The target was the aromatic compound degradation protein PaaI from Actinomycetes.

Target sequence: MTAETSTRRREHEWSDPQALAAAAGGLDGLEFLRQIVDGRLPGAPIASLVGFRAVSADRGTVVFAFEPAEHQYNPIGSVHGGVYATLLDSACGCAVHSTLPAGTGYTSLDLSVRFLRRITADTGTVTCTGRVVHAGRRTALARAELTDGDGRLLGEATSSCMILPGG

Starting antibody Fv, with heavy and light chains each numbered sequentially: VH: EVQLVESGGGLVQPGGSLRLSCAASGFNFSYAYMHWVRQAPGKGLEWVARIDVFSGKTRYADSVKGRFTISADTSKNTAYLQMNSLRAEDTAVYYCAKALTYIAGKQKEVWGQGTLVTVSS VL: DIQMTQSPSSLSASVGDRVTITCRASQDLYDDGDDLLAWYQQKPGKAPKLLIYWADNLFSGVPSRFSGSGSGTDFTLTISSLQPEDFATYYCQQKRSPPRTFGQGTKVEIK

This is the structural model for those sequences.
């Protein structure tokens, strides 16, 4: 068996992140996220790199989904913990973003992750649901959960965010 | 409220075709897992097919592979079961079901009321 | 395919009785922390209703007289004190791998 018979290949592409950021500054947070869900705006470049997309947005709640694949694996045969963290961080941050008016920014302060079950290419589609738990004038707390198509909890996180008036 | 409503059942001759519909409401259909389960008169339950609506991937019971096709139309929030080359043993009540899901710390699962398919000459 | 065998095929019982139904899988149903076995109740002319998921978790709204136990290949549904509304057919289903096979059913009848 040669290395070339077992080699995998994948391509990905992404949109200009500065164009997306400019659009974000001009829109209410929920409307911005809904345009991504609807395909009127592209997703973030990290979503293309990892292979996930936004599938639902409501005020204070965002859902991402992805189909697990080998290019996301750690060296011992399952999806890397960093992929869990990327999905959970995106869901927490976007949940907060969905509550903010145009011109108001945010930044993550922390991310605390629990890895509960393995994800493999056989898991099927995984969803990541982010929700705002508490929102104040200057800070917000969000929670996110990864689940499979049978309702099993795969991972979860909490994240605190700072709200940045004026951007 | 989450609801599933099946339709499209009826009487059909052996070798014929029929398409069942499962209209969904009250949840985000675009990433749901949808199942068909059937029950022949006086018999037990038999799992038939599943579709992962997000990816489009499907699975089938051996008894229906090559004859049945499960599909979904997200614009109509509807899952379908296209049944071809029907046989007498396909006579059953067909249920659609939304797989168990985890929502806000709670598990939820929903079944339709079923639609009868009769394959008889 | 994973075969599911229920026992008994039927039973007769009185209101207040303790009822036990068993289900055996031809392969281990354990996967990463859970035994992937469900129990359903079905009454004539109605869709099945989920009672127990992942072997021992009581589904929301199901009375506490229902419980599930077991692991691996051997599972049990228990009704601690049978009520008039519990006369029905009960099915186990494995969710470990497609096809997601059901047991043949156990009919619980009035004695």
């Amino acid at each position: 068996m040669t290395a070339e018979t077992s080699t995998r290949r994948r391509e990905h592409e992404w949109s200009d992140p500065q164009a997306l950021a400019a659009a974000a500054g001009g829109l209410d947070g929920l409307e911005f996220l809904r345009q991504i869900v609807d395909g009127r705006l592209p997703g973030a470049p990290i979503a293309s790199l990892v292979g996930f997309r936004a599938v639902s947005a409501d005020r204070g709640t965002v859902v991402f989904a992805f189909e697990p694949a080998e290019h996301q694996y750690n060296p011992i045969g399952s999806v890397h913990g960093g992929v869990y963290a990327t999905l959970l961080d995106s869901a927490c941050g976007c949940a907060v973003h969905s509550t903010l008016p145009a011109g108001t920014g945010y930044t993550s302060l922390d991310l605390s992750v629990r890895f509960l079950r393995r994800i493999t290419a056989d898991t099927g589609t995984v969803t990541c649901t982010g929700r705002v738990v508490h929102a104040g004038r200057r800070t917000a707390l969000a929670r996110a959960e990864l689940t499979d198509g049978d309702g099993r909890l795969l991972g979860e996180a909490t994240s605190s965010c700072m709200i940045l008036p004026g951007g | 409220e989450v609801q599933l409503v099946e339709s499209g059942g009826g009487l059909v001759q052996p070798g014929g075709s029929l398409r069942l519909s499962c209209a969904a409401s009250g949840f985000n259909f675009s990433y749901a897992y949808m199942h068909w389960v059937r029950q022949a008169p006086g018999k037990g339950l038999e799992w038939v097919a599943r579709i992962d609506v997000f990816s489009g991937k499907t699975r089938y019971a051996d008894s229906v592979k090559g004859r049945f096709t499960i599909s979904a139309d997200t614009s109509k929030n509807t899952a379908y079961l296209q049944m071809n080359s029907l046989r007498a043993e396909d006579t059953a009540v067909y249920y659609c079901a939304k797989a168990l899901t985890y929502i806000a710390g709670k598990q939820k699962e929903v079944w339709g009321q079923g639609t009868l398919v009769t394959v008889s000459s | 395919d994973i075969q599911m065998t229920q026992s008994p095929s039927s039973l007769s019982a009185s209101v207040g009785d303790r009822v036990t139904i068993t289900c055996r899988a031809s392969q281990d149903l354990y996967d990463d922390g859970d035994d992937l076995l469900a129990w359903y109740q079905q009454k004539p002319g109605k869709a099945p209703k989920l009672l127990i998921y992942w072997a021992d978790n009581l589904f929301s709204g199901v009375p506490s007289r229902f419980s599930g136990s077991g692991s691996g290949t051997d599972f049990t549904l228990t009704i601690s004190s049978l009520q008039p509304e519990d006369f029905a057919t009960y099915y186990c289903q494995q969710k470990r791998s497609p096809p997601r096979t059901f047991g043949q059913g156990t009919k619980v009848e009035i004695k």

All structures and outcomes described here were predicted by computer, and none was checked by experiment.

The first round put isoleucine in place of heavy Asp52, in CDR-H2, and scored far below the starting design, which remained the template. The aspartate had hydrogen-bonded to both the backbone and the side chain of target Thr125. Isoleucine can form neither bond, a likely reason for the drop, although the new complex could not be modelled reliably.

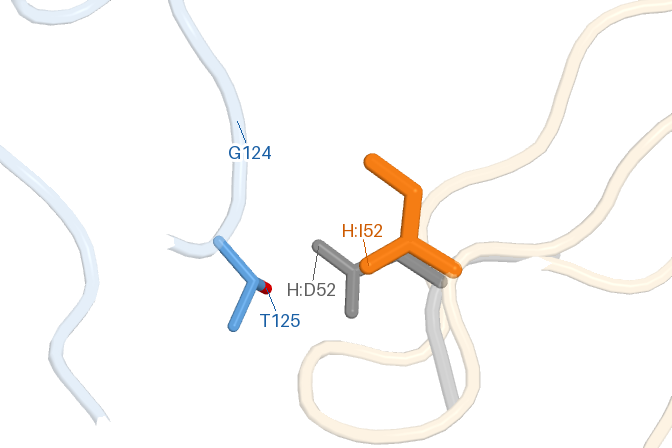
Isoleucine (orange) in place of heavy Asp52 (gray), with target Gly124 and Thr125 in blue. These views use one predicted model apiece and draw its polar contacts as dashes; the text follows the consensus of the predictions, so the two can differ.

Round two combined leucine in place of heavy Asn28, in CDR-H1, with tryptophan in place of heavy Tyr102, in CDR-H3. Predicted binding was much weaker. Leucine settled against target Ser56, which the asparagine had only grazed. However, where the tyrosine had rested on target Glu145, Thr147, Gly151 and Leu153, tryptophan merely brushed the first two. A poor fit for the larger ring seemed the likelier cause, but the swaps were not tested separately.

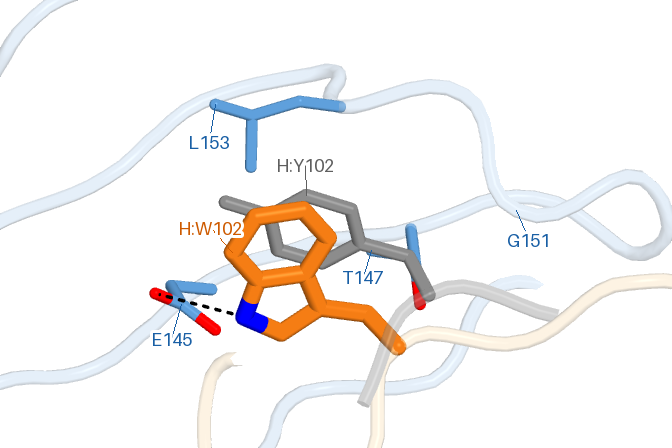
Tryptophan in place of heavy Tyr102, with target Glu145, Thr147, Gly151 and Leu153.

With aspartate in place of heavy Lys57, in CDR-H2, round three scored level with the template, and the swap was not kept. The lysine's salt bridge to target Glu67 disappeared, and aspartate found no lasting partner, while heavy Phe54 gained contact with Glu67. Either the bridge was worth little or the new packing made up for it.

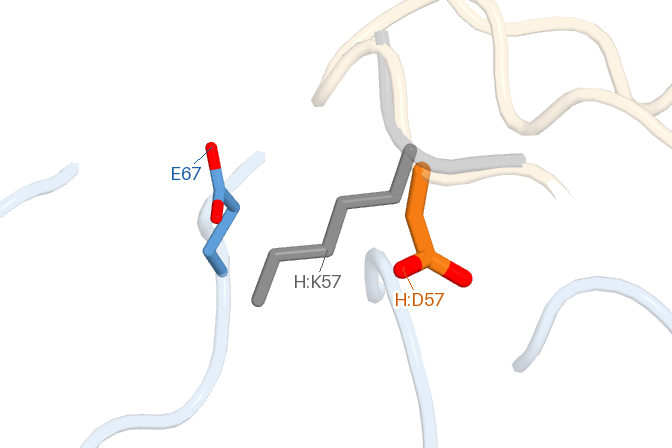
Aspartate in place of heavy Lys57, with target Glu67.

Round four tried tyrosine in place of light Gly33, in CDR-L1. Predicted binding was essentially unchanged, so the template stood. Unlike the glycine, tyrosine engaged the target, lying against Arg117 and hydrogen-bonding to the backbone of Arg118. Meanwhile, light Asp31 lost its backbone hydrogen bond to target Arg152, and light Asp32 lost its hold on target Arg117. The gains and losses apparently cancelled.

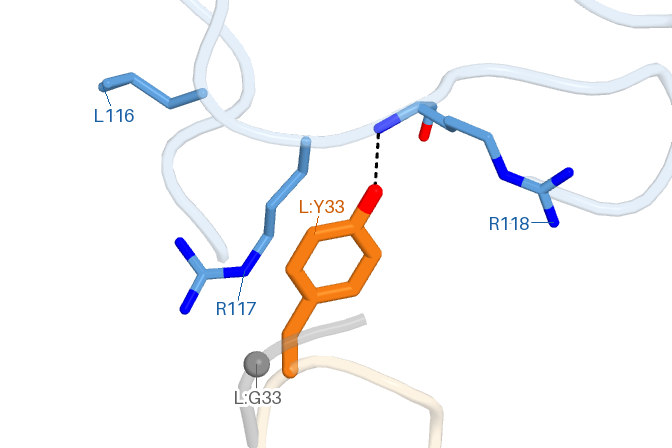
Tyrosine in place of light Gly33, with target Leu116, Arg117 and Arg118.

In round five, tyrosine in place of heavy Leu100, in CDR-H3, made predicted binding much weaker. Leucine had shared a backbone-to-backbone hydrogen bond with target Gly151, whereas tyrosine made no consistent contact. Since both residues offer the same backbone atoms, the bulkier side chain may have pushed the loop out of position.

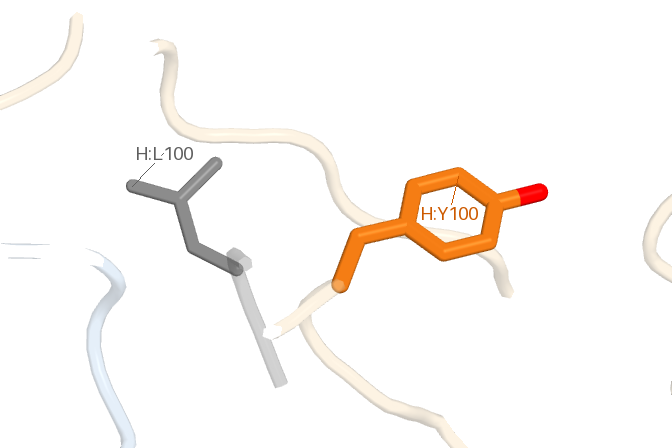
Tyrosine in place of heavy Leu100, with the old binder overlaid on the new pose and no target residue near enough to draw.

Round six paired arginine in place of heavy Asp52 with valine in place of heavy Ala104, in CDR-H3, and scored far below the template. Arginine formed a salt bridge with target Glu67 and leaned on target Gly124, and heavy Ser55 gained a hydrogen bond to Glu67. Valine, like alanine, only skimmed the target. Both hydrogen bonds from position 52 to target Thr125 were again missing, a plausible explanation, though the valine could not be ruled out.

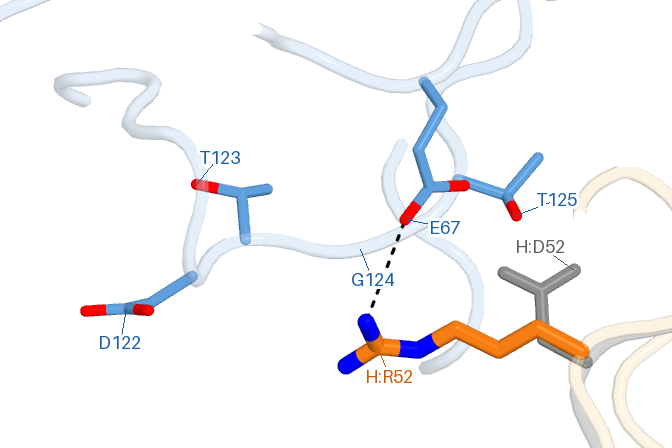
Arginine in place of heavy Asp52, with target Glu67 and Asp122 through Thr125.

Tyrosine in place of light Arg100, in CDR-L3, left predicted binding far weaker in round seven. The arginine had formed a salt bridge with target Asp150, and the uncharged tyrosine made no stable contact. This charge pair appeared to matter much more than the one removed in round three.

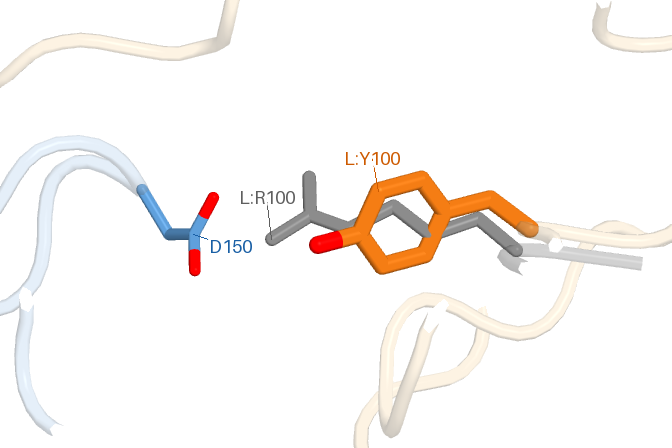
Tyrosine in place of light Arg100, with target Asp150.

Round eight introduced glutamine in place of light Leu36, in CDR-L1, and the design scored far below the template. Leucine had nestled against target Arg152, whose long side chain offers nonpolar surface as well as charge. A polar amide may have suited that spot poorly, but the new pose was too uncertain to tell.

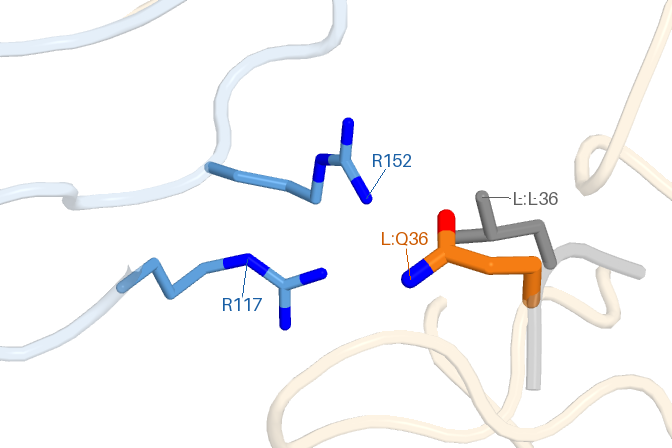
Glutamine in place of light Leu36, with target Arg117 and Arg152.

When round nine put tryptophan in place of heavy Phe54, in CDR-H2, predicted binding became much weaker. Phenylalanine had sat among target Arg53, Val55, Ala65, Phe66 and Thr125, and tryptophan kept all of these but Phe66. That small difference hardly explained so large a drop; perhaps this partly hydrophobic patch fitted a single ring better than a fused pair.

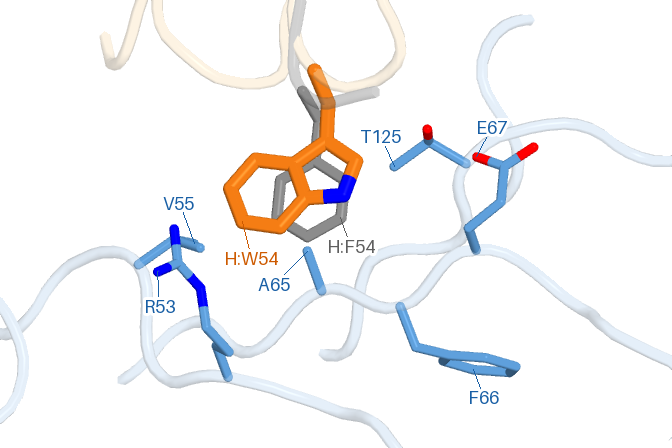
Tryptophan in place of heavy Phe54, with target Arg53, Val55, Ala65, Phe66, Glu67 and Thr125.

Round ten made two CDR-H2 swaps, threonine in place of heavy Asp52 and tyrosine in place of heavy Ser55. It scored far below the template, which was still the starting design. Serine had only lightly touched target Glu67 and Thr125, and no dependable pose emerged for the new residues. Neither swap could be blamed alone, but every design that gave up Asp52 and its bonds to Thr125 had fared badly.

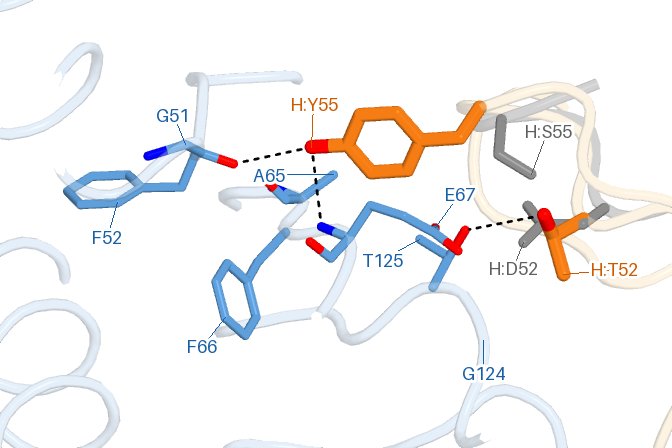
Threonine in place of heavy Asp52 and tyrosine in place of heavy Ser55, with target residues including Glu67, Gly124 and Thr125.

Round eleven combined aspartate in place of heavy Ile103, in CDR-H3, with tyrosine in place of light Gly33. Predicted binding was stronger, and both swaps entered the template. Isoleucine had made no lasting contact, whereas the negatively charged aspartate formed a salt bridge with target Arg131. Tyrosine lay against target Arg117 and Arg118 and hydrogen-bonded to the latter's backbone. The light-chain losses of round four recurred, but light Asp32 now gained a salt bridge to Arg118. Because the tyrosine alone had been neutral, Asp103 probably contributed, either by itself or in concert with it.

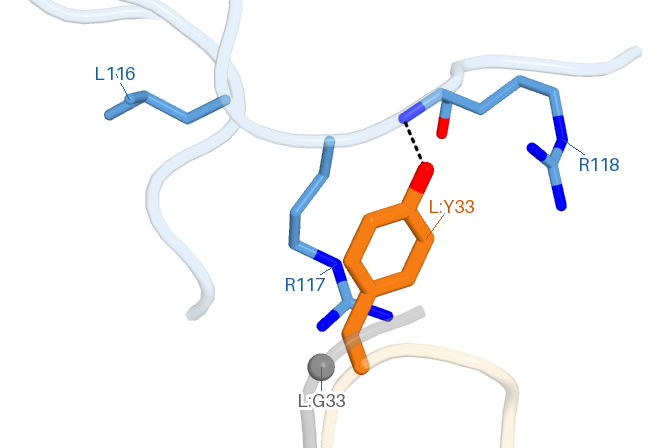
Tyrosine in place of light Gly33, beside target Leu116, Arg117 and Arg118.

In round twelve, phenylalanine in place of heavy Ala104 scored above the new template and was carried forward. Alanine had offered just a backbone hydrogen bond to target Glu145. Phenylalanine kept that bond and spread across target Thr129, Arg131, Arg143, Ala144 and Glu145. Even charged strand residues present carbon atoms that a flat ring can cover. This packing seemingly outweighed the loss of hydrogen bonds from heavy Asn28 to target Ser56 and from heavy Gln107 to target Gly151.

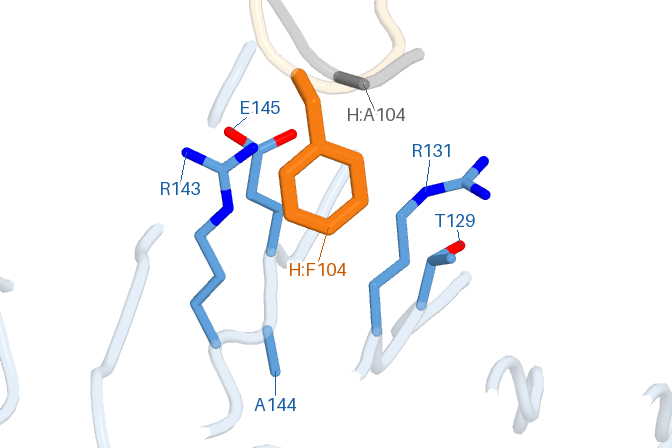
Phenylalanine in place of heavy Ala104, with target Thr129, Arg131, Arg143, Ala144 and Glu145.

Round thirteen, with tyrosine in place of light Phe59 in CDR-L2, scored about the same as the template and was set aside. Neither residue engaged the target consistently, so the added hydroxyl presumably had no partner there.

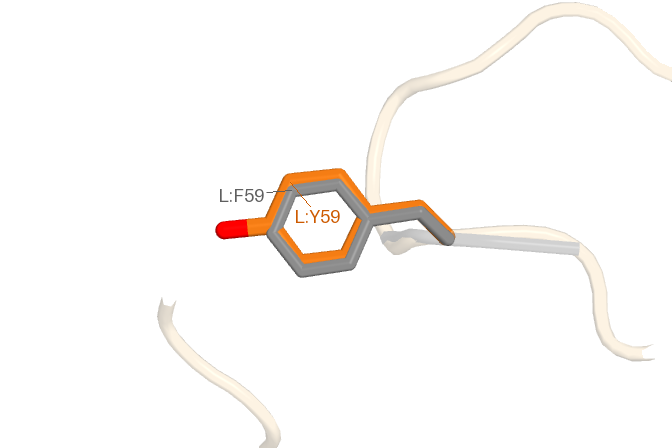
Tyrosine in place of light Phe59, with no target residue close enough to show.

Round fourteen brought tyrosine in place of heavy Lys57 and tryptophan in place of heavy Phe104. Predicted binding was weaker. Tyrosine replaced the salt bridge to target Glu67 with a glancing contact. Tryptophan covered most of the same strand surface but lost target Arg143 and the backbone hydrogen bond to target Glu145, although heavy Gln107 regained its bond to target Gly151. Since losing Lys57 had been tolerated earlier, tryptophan was the likelier cause, though an unproven one.

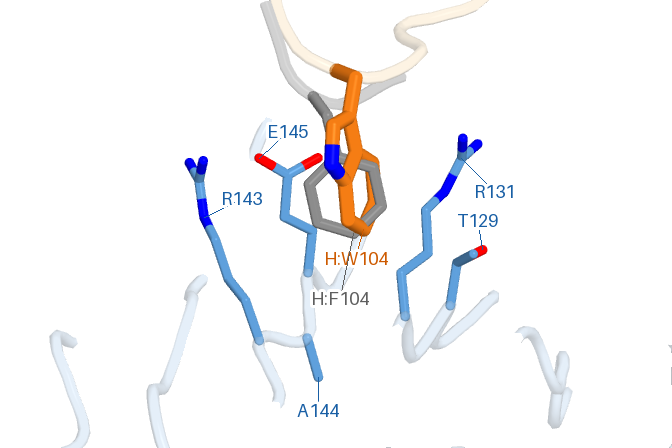
Tryptophan in place of heavy Phe104, with target Thr129, Arg131, Arg143, Ala144 and Glu145.

In round fifteen, aspartate in place of heavy Tyr31, in CDR-H1, accompanied tryptophan in place of heavy Phe54, and the pair scored below the template. Tyrosine had covered target Val55, Val63 and Thr127, while the short, charged aspartate reached only Val55. Tryptophan again missed target Phe66. That swap had already been costly alone, so the aspartate's own effect remained unclear.

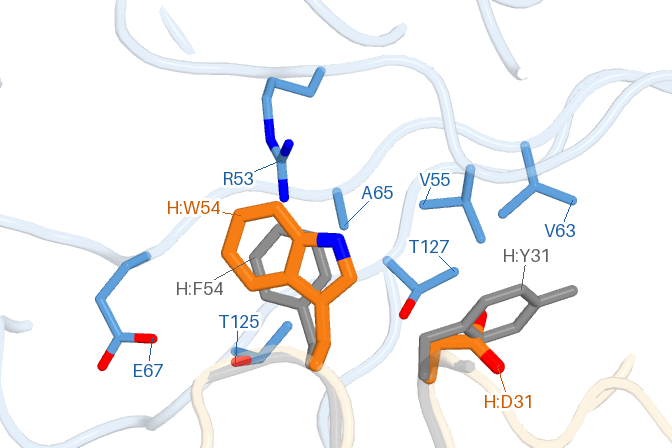
Aspartate in place of heavy Tyr31 and tryptophan in place of heavy Phe54, with target residues including Arg53, Val55, Val63, Ala65 and Thr127.

The best design was therefore the template from round twelve, carrying heavy Asp103, heavy Phe104 and light Tyr33. It scored far above the starting design, and its interface was predicted with confidence.

Best design: VH: EVQLVESGGGLVQPGGSLRLSCAASGFNFSYAYMHWVRQAPGKGLEWVARIDVFSGKTRYADSVKGRFTISADTSKNTAYLQMNSLRAEDTAVYYCAKALTYDFGKQKEVWGQGTLVTVSS VL: DIQMTQSPSSLSASVGDRVTITCRASQDLYDDYDDLLAWYQQKPGKAPKLLIYWADNLFSGVPSRFSGSGSGTDFTLTISSLQPEDFATYYCQQKRSPPRTFGQGTKVEIK

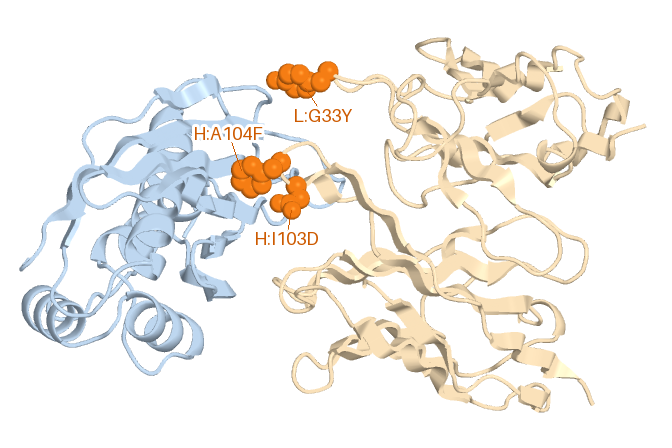
The whole final complex, with the target in pale blue, the binder in pale orange and the side chains changed from the start as orange spheres.

Against this target, the predictions favored aspartate at heavy 52 to hydrogen-bond with target Thr125, arginine at light 100 to pair with target Asp150, and leucine at heavy 100, whose backbone met target Gly151. They also favored single aromatic rings over the target's strands: heavy Phe54 and Phe104 most clearly, with heavy Tyr102 and Tyr31 supported mainly by their contacts. The target's arginines were met by acidic and aromatic side chains, with heavy Asp103 at Arg131, light Tyr33 and Asp34 at Arg117, and light Asp31 and Trp54 at Arg152. Leucine was preferred to glutamine at light 36, while heavy 57 and light 59 each tolerated a single swap.

The predictions argued against replacing heavy Asp52 or putting tyrosine at position 100 of either chain. They also discouraged enlarging a well-seated ring to tryptophan, directly at heavy 54 and more tentatively at heavy 102 and 104.